Interviewer: The target is an archaeal ferredoxin:thioredoxin reductase, with this sequence: MTAAISDEEIEKHTNTLRNFAKSTGYTLNPDDAFLRIIVIGLLENKKRFGYASCPCRIADGQLEKDKDIICPCVYRDPDLVEYGRCLCGLYVNEDYISGKKGREPIPDRRKTHKMSR

The starting nanobody, numbered straight along its chain, is: EVQLVESGGGLVQAGGSLRLSCAASGFYLIFGYTTWYRQAPGKEREWVAAIATDGRTDYADSVKGRFTISRDNSKNTVYLQMNSLKPEDTAVYYCNVEKRYTRYESEEYWGQGTQVTVSS

Backbone model:
Amino acid sequence: MTAAISDEEIEKHTNTLRNFAKSTGYTLNPDDAFLRIIVIGLLENKKRFGYASCPCRIADGQLEKDKDIICPCVYRDPDLVEYGRCLCGLYVNEDYISGKKGREPIPDRRKTHKMSR
Amino acid sequence: EVQLVESGGGLVQAGGSLRLSCAASGFYLIFGYTTWYRQAPGKEREWVAAIATDGRTDYADSVKGRFTISRDNSKNTVYLQMNSLKPEDTAVYYCNVEKRYTRYESEEYWGQGTQVTVSS
């Protein structure tokens, strides 16, 4: 059972992500309410697995198998280029913000998972 | 605690439209796999449509081109837009969410359902 994530933890991690994005030349999703949801998902995964895997992907639950989906995932850059956003929508580019991209589903580049049913 | 509440059902004439909603609390739908099912009296439950965390959608052949599933993450709600309704679409519609933590560990939640009745 995972303890509830406090508003203070959420704000602290959000600021960490903003600073990281700024210093590395990336843009976070400008929707603050959405950003908060993704941060909660990252923190819940960190508490569950010991690392902040992407909350929109199914983890293996083993660090050595999940390195590719620890945020920022290895798929971020190709997804930004092709679709204007990363899978969860944490990172976005100008095509996303302008509305040119971001409406299409992103194919799962990770070959270890399939959509059930 | 996770709760799913369906709404938007009702009585509609054939050819008409309805929009079903599945509103979630205690869980963010973007992190799960959301499915609409339906069940008519005396029949087995039928898979209708699904939306994955990545936004991919899938539909039963019987509803393709008429039904559209979508998700509004800001409202934590999944919708089923049902157009060109037929009497055969009459059923109780159920929302289901599955959160897979790993290949072996998942949790599944159901709503109570909303009645859709299509008259000729």

Designer: All structures and binding outcomes here are computed predictions, not laboratory measurements.

Interviewer: The first trial is I30H, in the binder's CDR1. What happens?

Designer: It is predicted to be harmless. Histidine keeps isoleucine's contacts with target F34 and C56 and adds a hydrogen bond to the backbone of C88, while binder F31 loses target I38. With no net gain, the parent sequence stays.

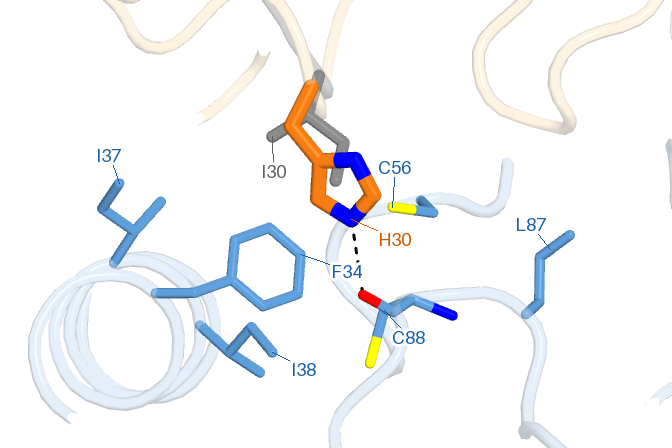
I30H near target F34, C56 and C88, with the old side chain gray, the new one orange and target residues blue. These views use one predicted model apiece and draw its polar contacts as dashes; the text counts only contacts that most of the models share.

Interviewer: What about Y33Q, in the same loop?

Designer: Predicted binding is stronger, and the edit joins the parent sequence. Tyrosine only grazes target S116 and R117, whereas glutamine hydrogen-bonds to S116, including its backbone. Binder D58 also gains a salt bridge with target R117. A flexible polar side chain seems to suit this end of the target.

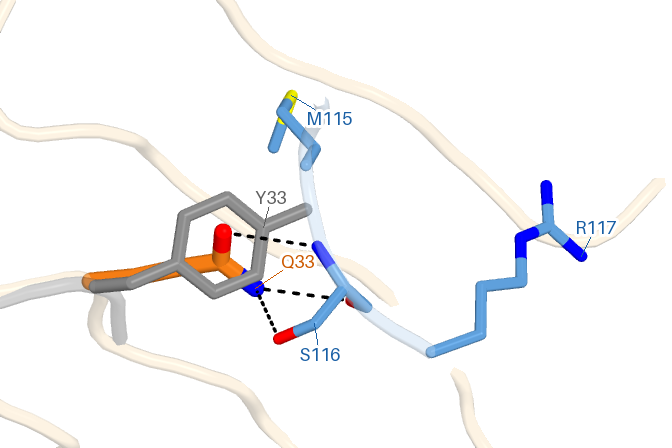
Y33Q with target M115, S116 and R117.

Interviewer: And Y28E, also in CDR1?

Designer: That design is predicted to bind much more weakly. Tyrosine lies against I37 and I40 on a target helix, but glutamate reaches only I37. A charge is probably a poor substitute for a ring on this greasy surface.

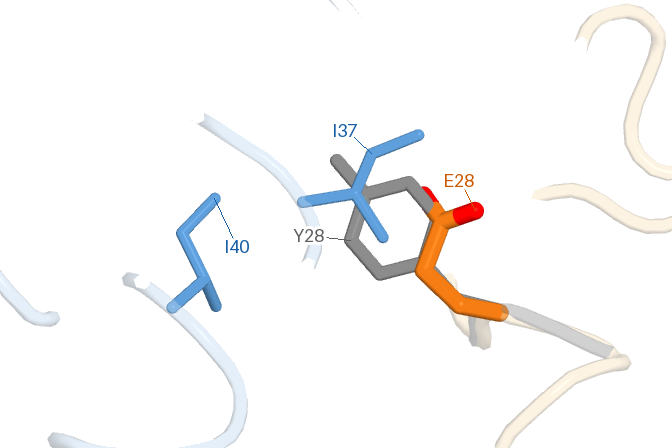
Y28E with target I37 and I40.

Interviewer: How does R103Y fare, in CDR3?

Designer: It is predicted to be tolerated, without earning a place. Arginine only brushes target I58, A59 and D60. Tyrosine settles against target I58 and T112, but those contacts bring no evident benefit.

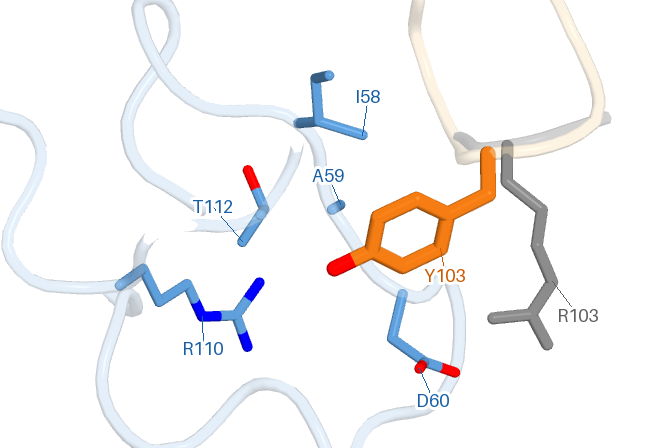
R103Y with target I58, A59, D60 and T112.

Interviewer: What does Y28L do?

Designer: The calculation strongly disfavors it. Leucine touches target F34 and I37 but gives up I40. Binder I30 also loses target F34, and binder T53 loses target C56. Being hydrophobic is apparently not enough here; tyrosine's reach or shape may matter.

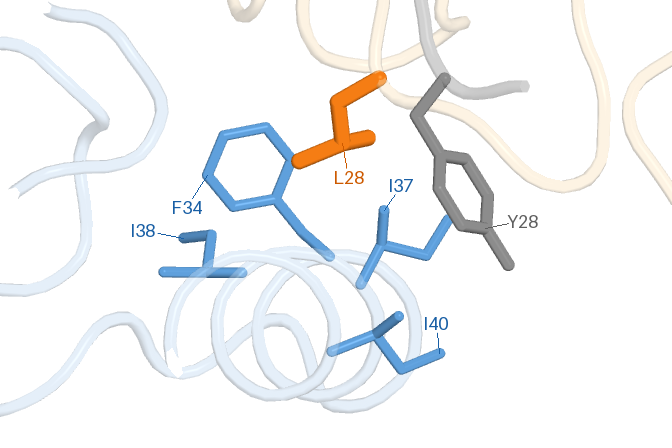
Y28L with target F34, I37 and I40.

Interviewer: And D54V, in CDR2?

Designer: Predicted binding is about the same, so aspartate stays. The position trades a backbone-to-backbone hydrogen bond with target I106 for nonpolar contact with target L87, which may be an even exchange.

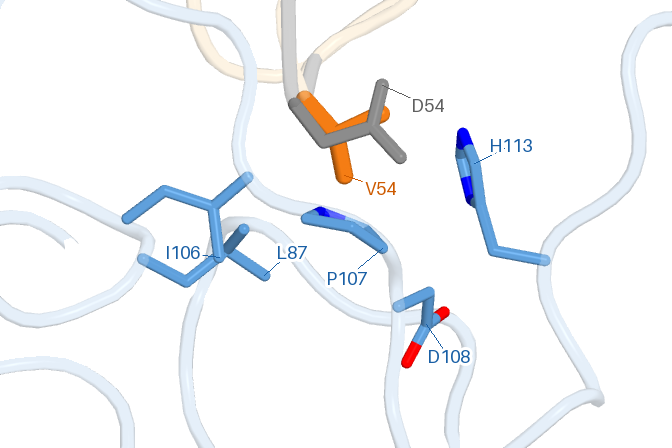
D54V with target L87 and I106.

Interviewer: What comes of Y28R?

Designer: It is predicted to be very damaging. Arginine keeps target I37 but misses I40, and binder framework residue N73 loses target F34. Glutamate, leucine and arginine all forfeit I40, which suggests that spanning both isoleucines is the tyrosine's contribution.

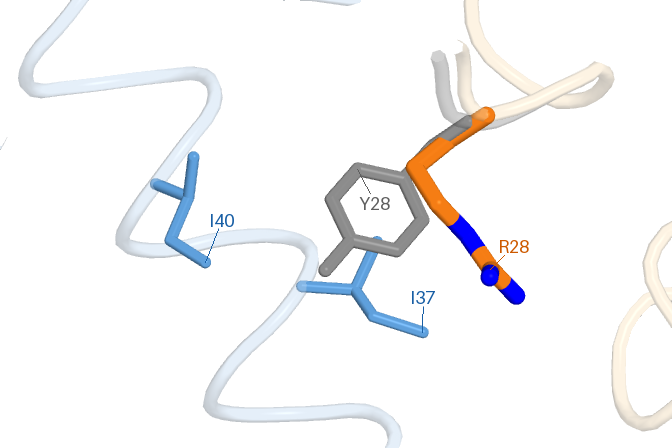
Y28R with target I37 and I40.

Interviewer: How about R100Y, in CDR3?

Designer: This edit is favored by the calculation and is carried forward. Both side chains rest against target I58, and an aromatic ring plausibly suits that nonpolar partner better than a charged group does. The surroundings shift too: the backbone hydrogen bond with target A59 passes from binder Y101 to R103, and those to target P55 and I106 disappear. The cause is therefore uncertain.

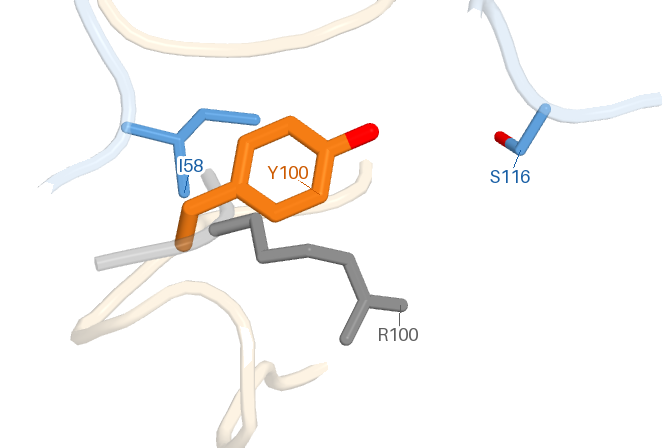
R100Y with target I58.

Interviewer: What is the effect of F31L, in CDR1?

Designer: Predicted binding is far weaker. Phenylalanine sits among target helix residues I37, I38 and G41 and loop residues P55 and C56. Leucine retains only P55, and is probably too small to bridge helix and loop.

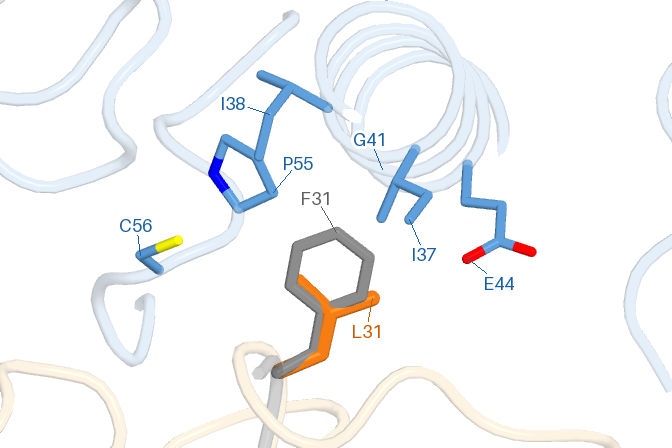
F31L with target I37, I38, G41, P55 and C56.

Interviewer: And D54G?

Designer: It is predicted to be helpful, and the parent sequence takes it on. By now aspartate leans on target L87, while glycine merely skims R85, L87, P105 and I106. Binder A52 loses target M115, and binder E98 its hydrogen bond to target S116, so the contacts don't explain the gain. Since valine makes no difference, glycine's small size or backbone freedom may matter more than removing the charge.

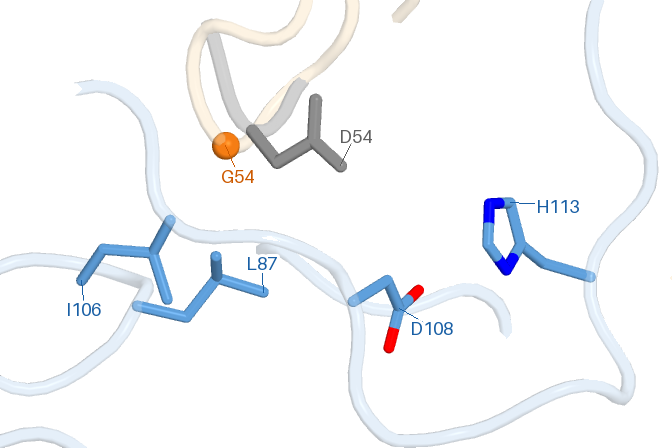
D54G with target L87 and I106.

Interviewer: What happens with F31V?

Designer: The calculation disfavors it heavily. Like leucine, valine holds on to target P55 alone, losing C56 and the helix. Both results suggest that this site needs the bulk of a ring.

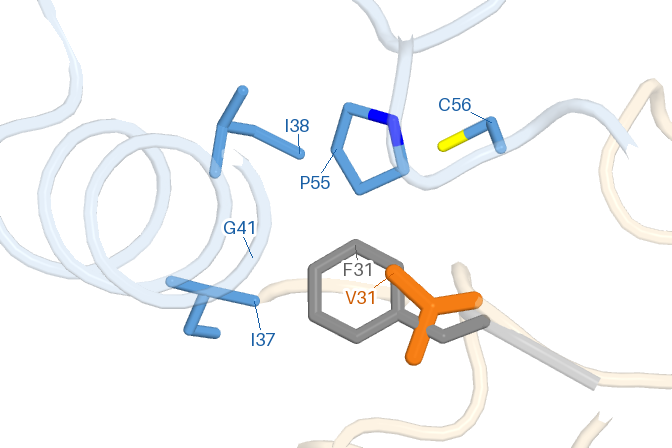
F31V with target I37, I38, G41, P55 and C56.

Interviewer: And T102R, in CDR3?

Designer: Predicted binding hardly changes, and the edit is not kept. Threonine touches target F49 and D60; arginine keeps F49 but, despite its positive charge, makes no salt bridge with D60. Elsewhere, binder E98 regains its hydrogen bond to target S116, while binder Y59 loses its bond to target R117.

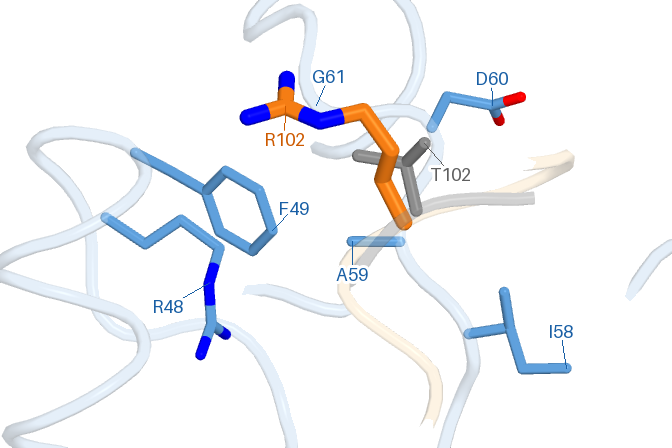
T102R with target F49 and D60.

Interviewer: How does T53I turn out, in CDR2?

Designer: The design is predicted to bind more tightly and becomes the parent sequence. Threonine touches target C56 and hydrogen-bonds to its backbone. Isoleucine gives up that bond but lies along target C56, R57 and I58, and binder A52 and D58 both gain contact with target M115. Broader nonpolar contact seems to outweigh the lost bond.

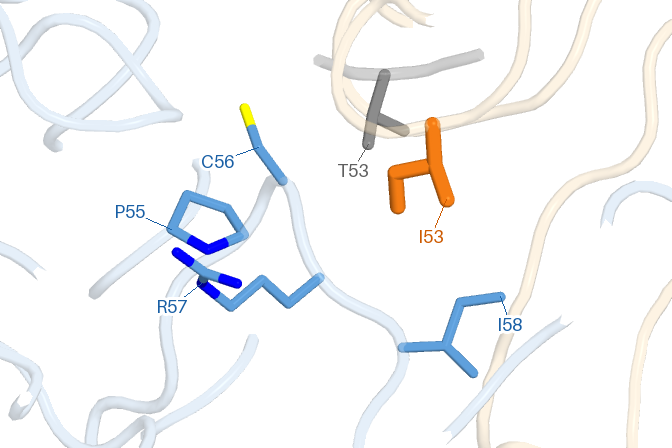
T53I with target C56, R57 and I58.

Interviewer: What about Y104Q, in CDR3?

Designer: It is predicted to be harmless, though no improvement, so tyrosine remains. The ring only grazes target D60 and K65, and glutamine finds no lasting partner. Binder R103 loses some contact with target D60, at no apparent cost. Position 104 looks peripheral.

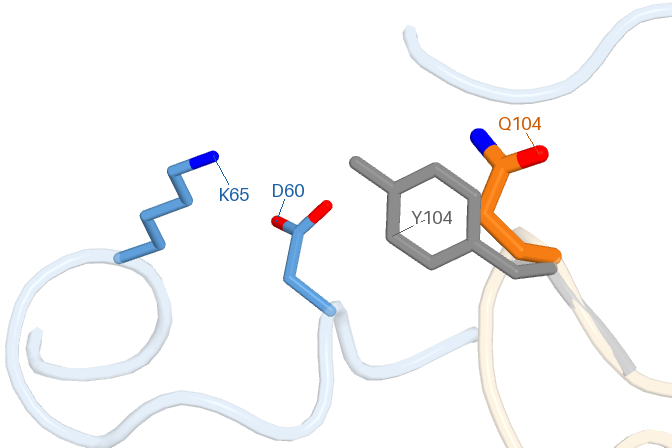
Y104Q with target D60 and K65.

Interviewer: And I53R?

Designer: That edit is predicted to be harmful. Arginine keeps target C56 and I58 but loses R57, and a new backbone hydrogen bond between binder G54 and target I106 does not compensate. Isoleucine outdoes both threonine and arginine, consistent with a preference for a nonpolar side chain.

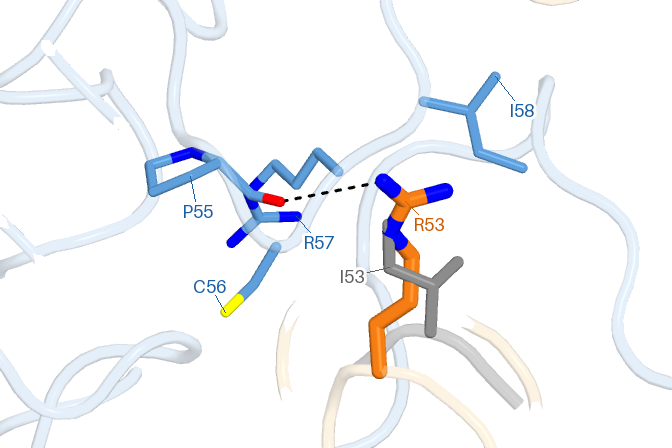
I53R with target C56, R57 and I58.

Interviewer: What does I30T do?

Designer: Predicted binding is weaker. Isoleucine rests against target F34 and C56, while threonine loses F34 and only brushes I37 and C56, probably because it is too short. Added contacts from binder Q33 to target S116 and binder A50 to target M115 don't make up for it.

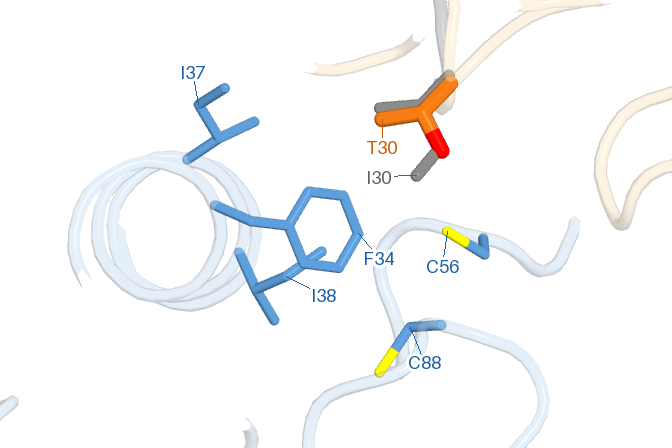
I30T with target F34, I37 and C56.

Interviewer: And I30R?

Designer: It is predicted to be severely damaging. Arginine reaches target F34, I38 and C56 and, like histidine, hydrogen-bonds to the backbone of C88. But its charge comes close to target R85, and repulsion may explain why it fares so much worse than histidine. Binder Q33 also loses its bond to the backbone of target S116, and binder N73 loses target F34.

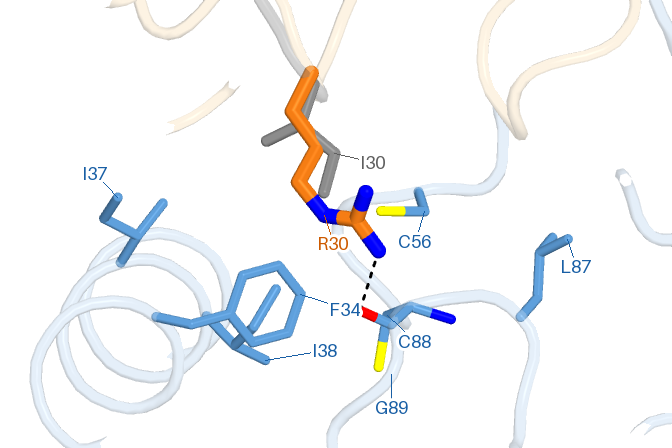
I30R with target F34, I38, C56 and C88.

Interviewer: Which design is best overall?

Designer: The one carrying Y33Q, R100Y, D54G and T53I. It is predicted to bind far more tightly than the start, with a confidently modelled interface. Its sequence is: EVQLVESGGGLVQAGGSLRLSCAASGFYLIFGQTTWYRQAPGKEREWVAAIAIGGRTDYADSVKGRFTISRDNSKNTVYLQMNSLKPEDTAVYYCNVEKYYTRYESEEYWGQGTQVTVSS

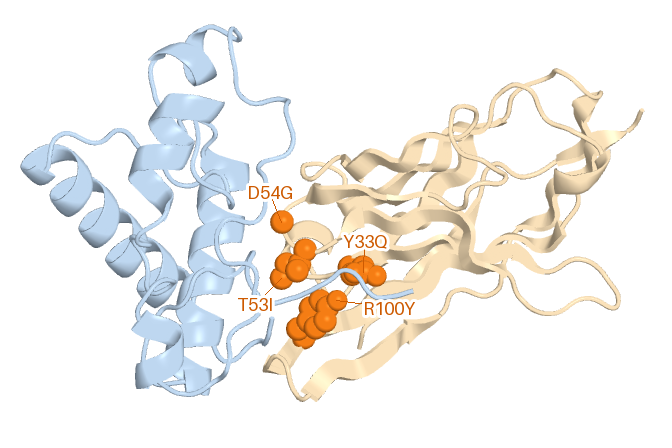
The whole final complex, with the target pale blue, the binder pale orange and side chains that differ from the start as orange spheres.

Interviewer: So what does this target want from a binder?

Designer: Above all, the predictions favor aromatic residues in CDR1: binder Y28 across target I37 and I40, and binder F31 between the target's helix and P55 and C56. Position 30 needs enough bulk to reach target F34 and C56, which isoleucine or histidine supplies.

Elsewhere they favor glutamine at 33 to hydrogen-bond with target S116, isoleucine at 53 along target C56 to I58, glycine at 54, and tyrosine at 100 against target I58. Binder W47, D58 and Y59 meet target R117, though no trial edits them. Positions 102 to 104 each tolerate the substitution tried.

The calculation argues against replacing the rings at 28 and 31 with aliphatic side chains, putting either charge at 28, shrinking 30 to threonine, or placing arginine at 30 or 53.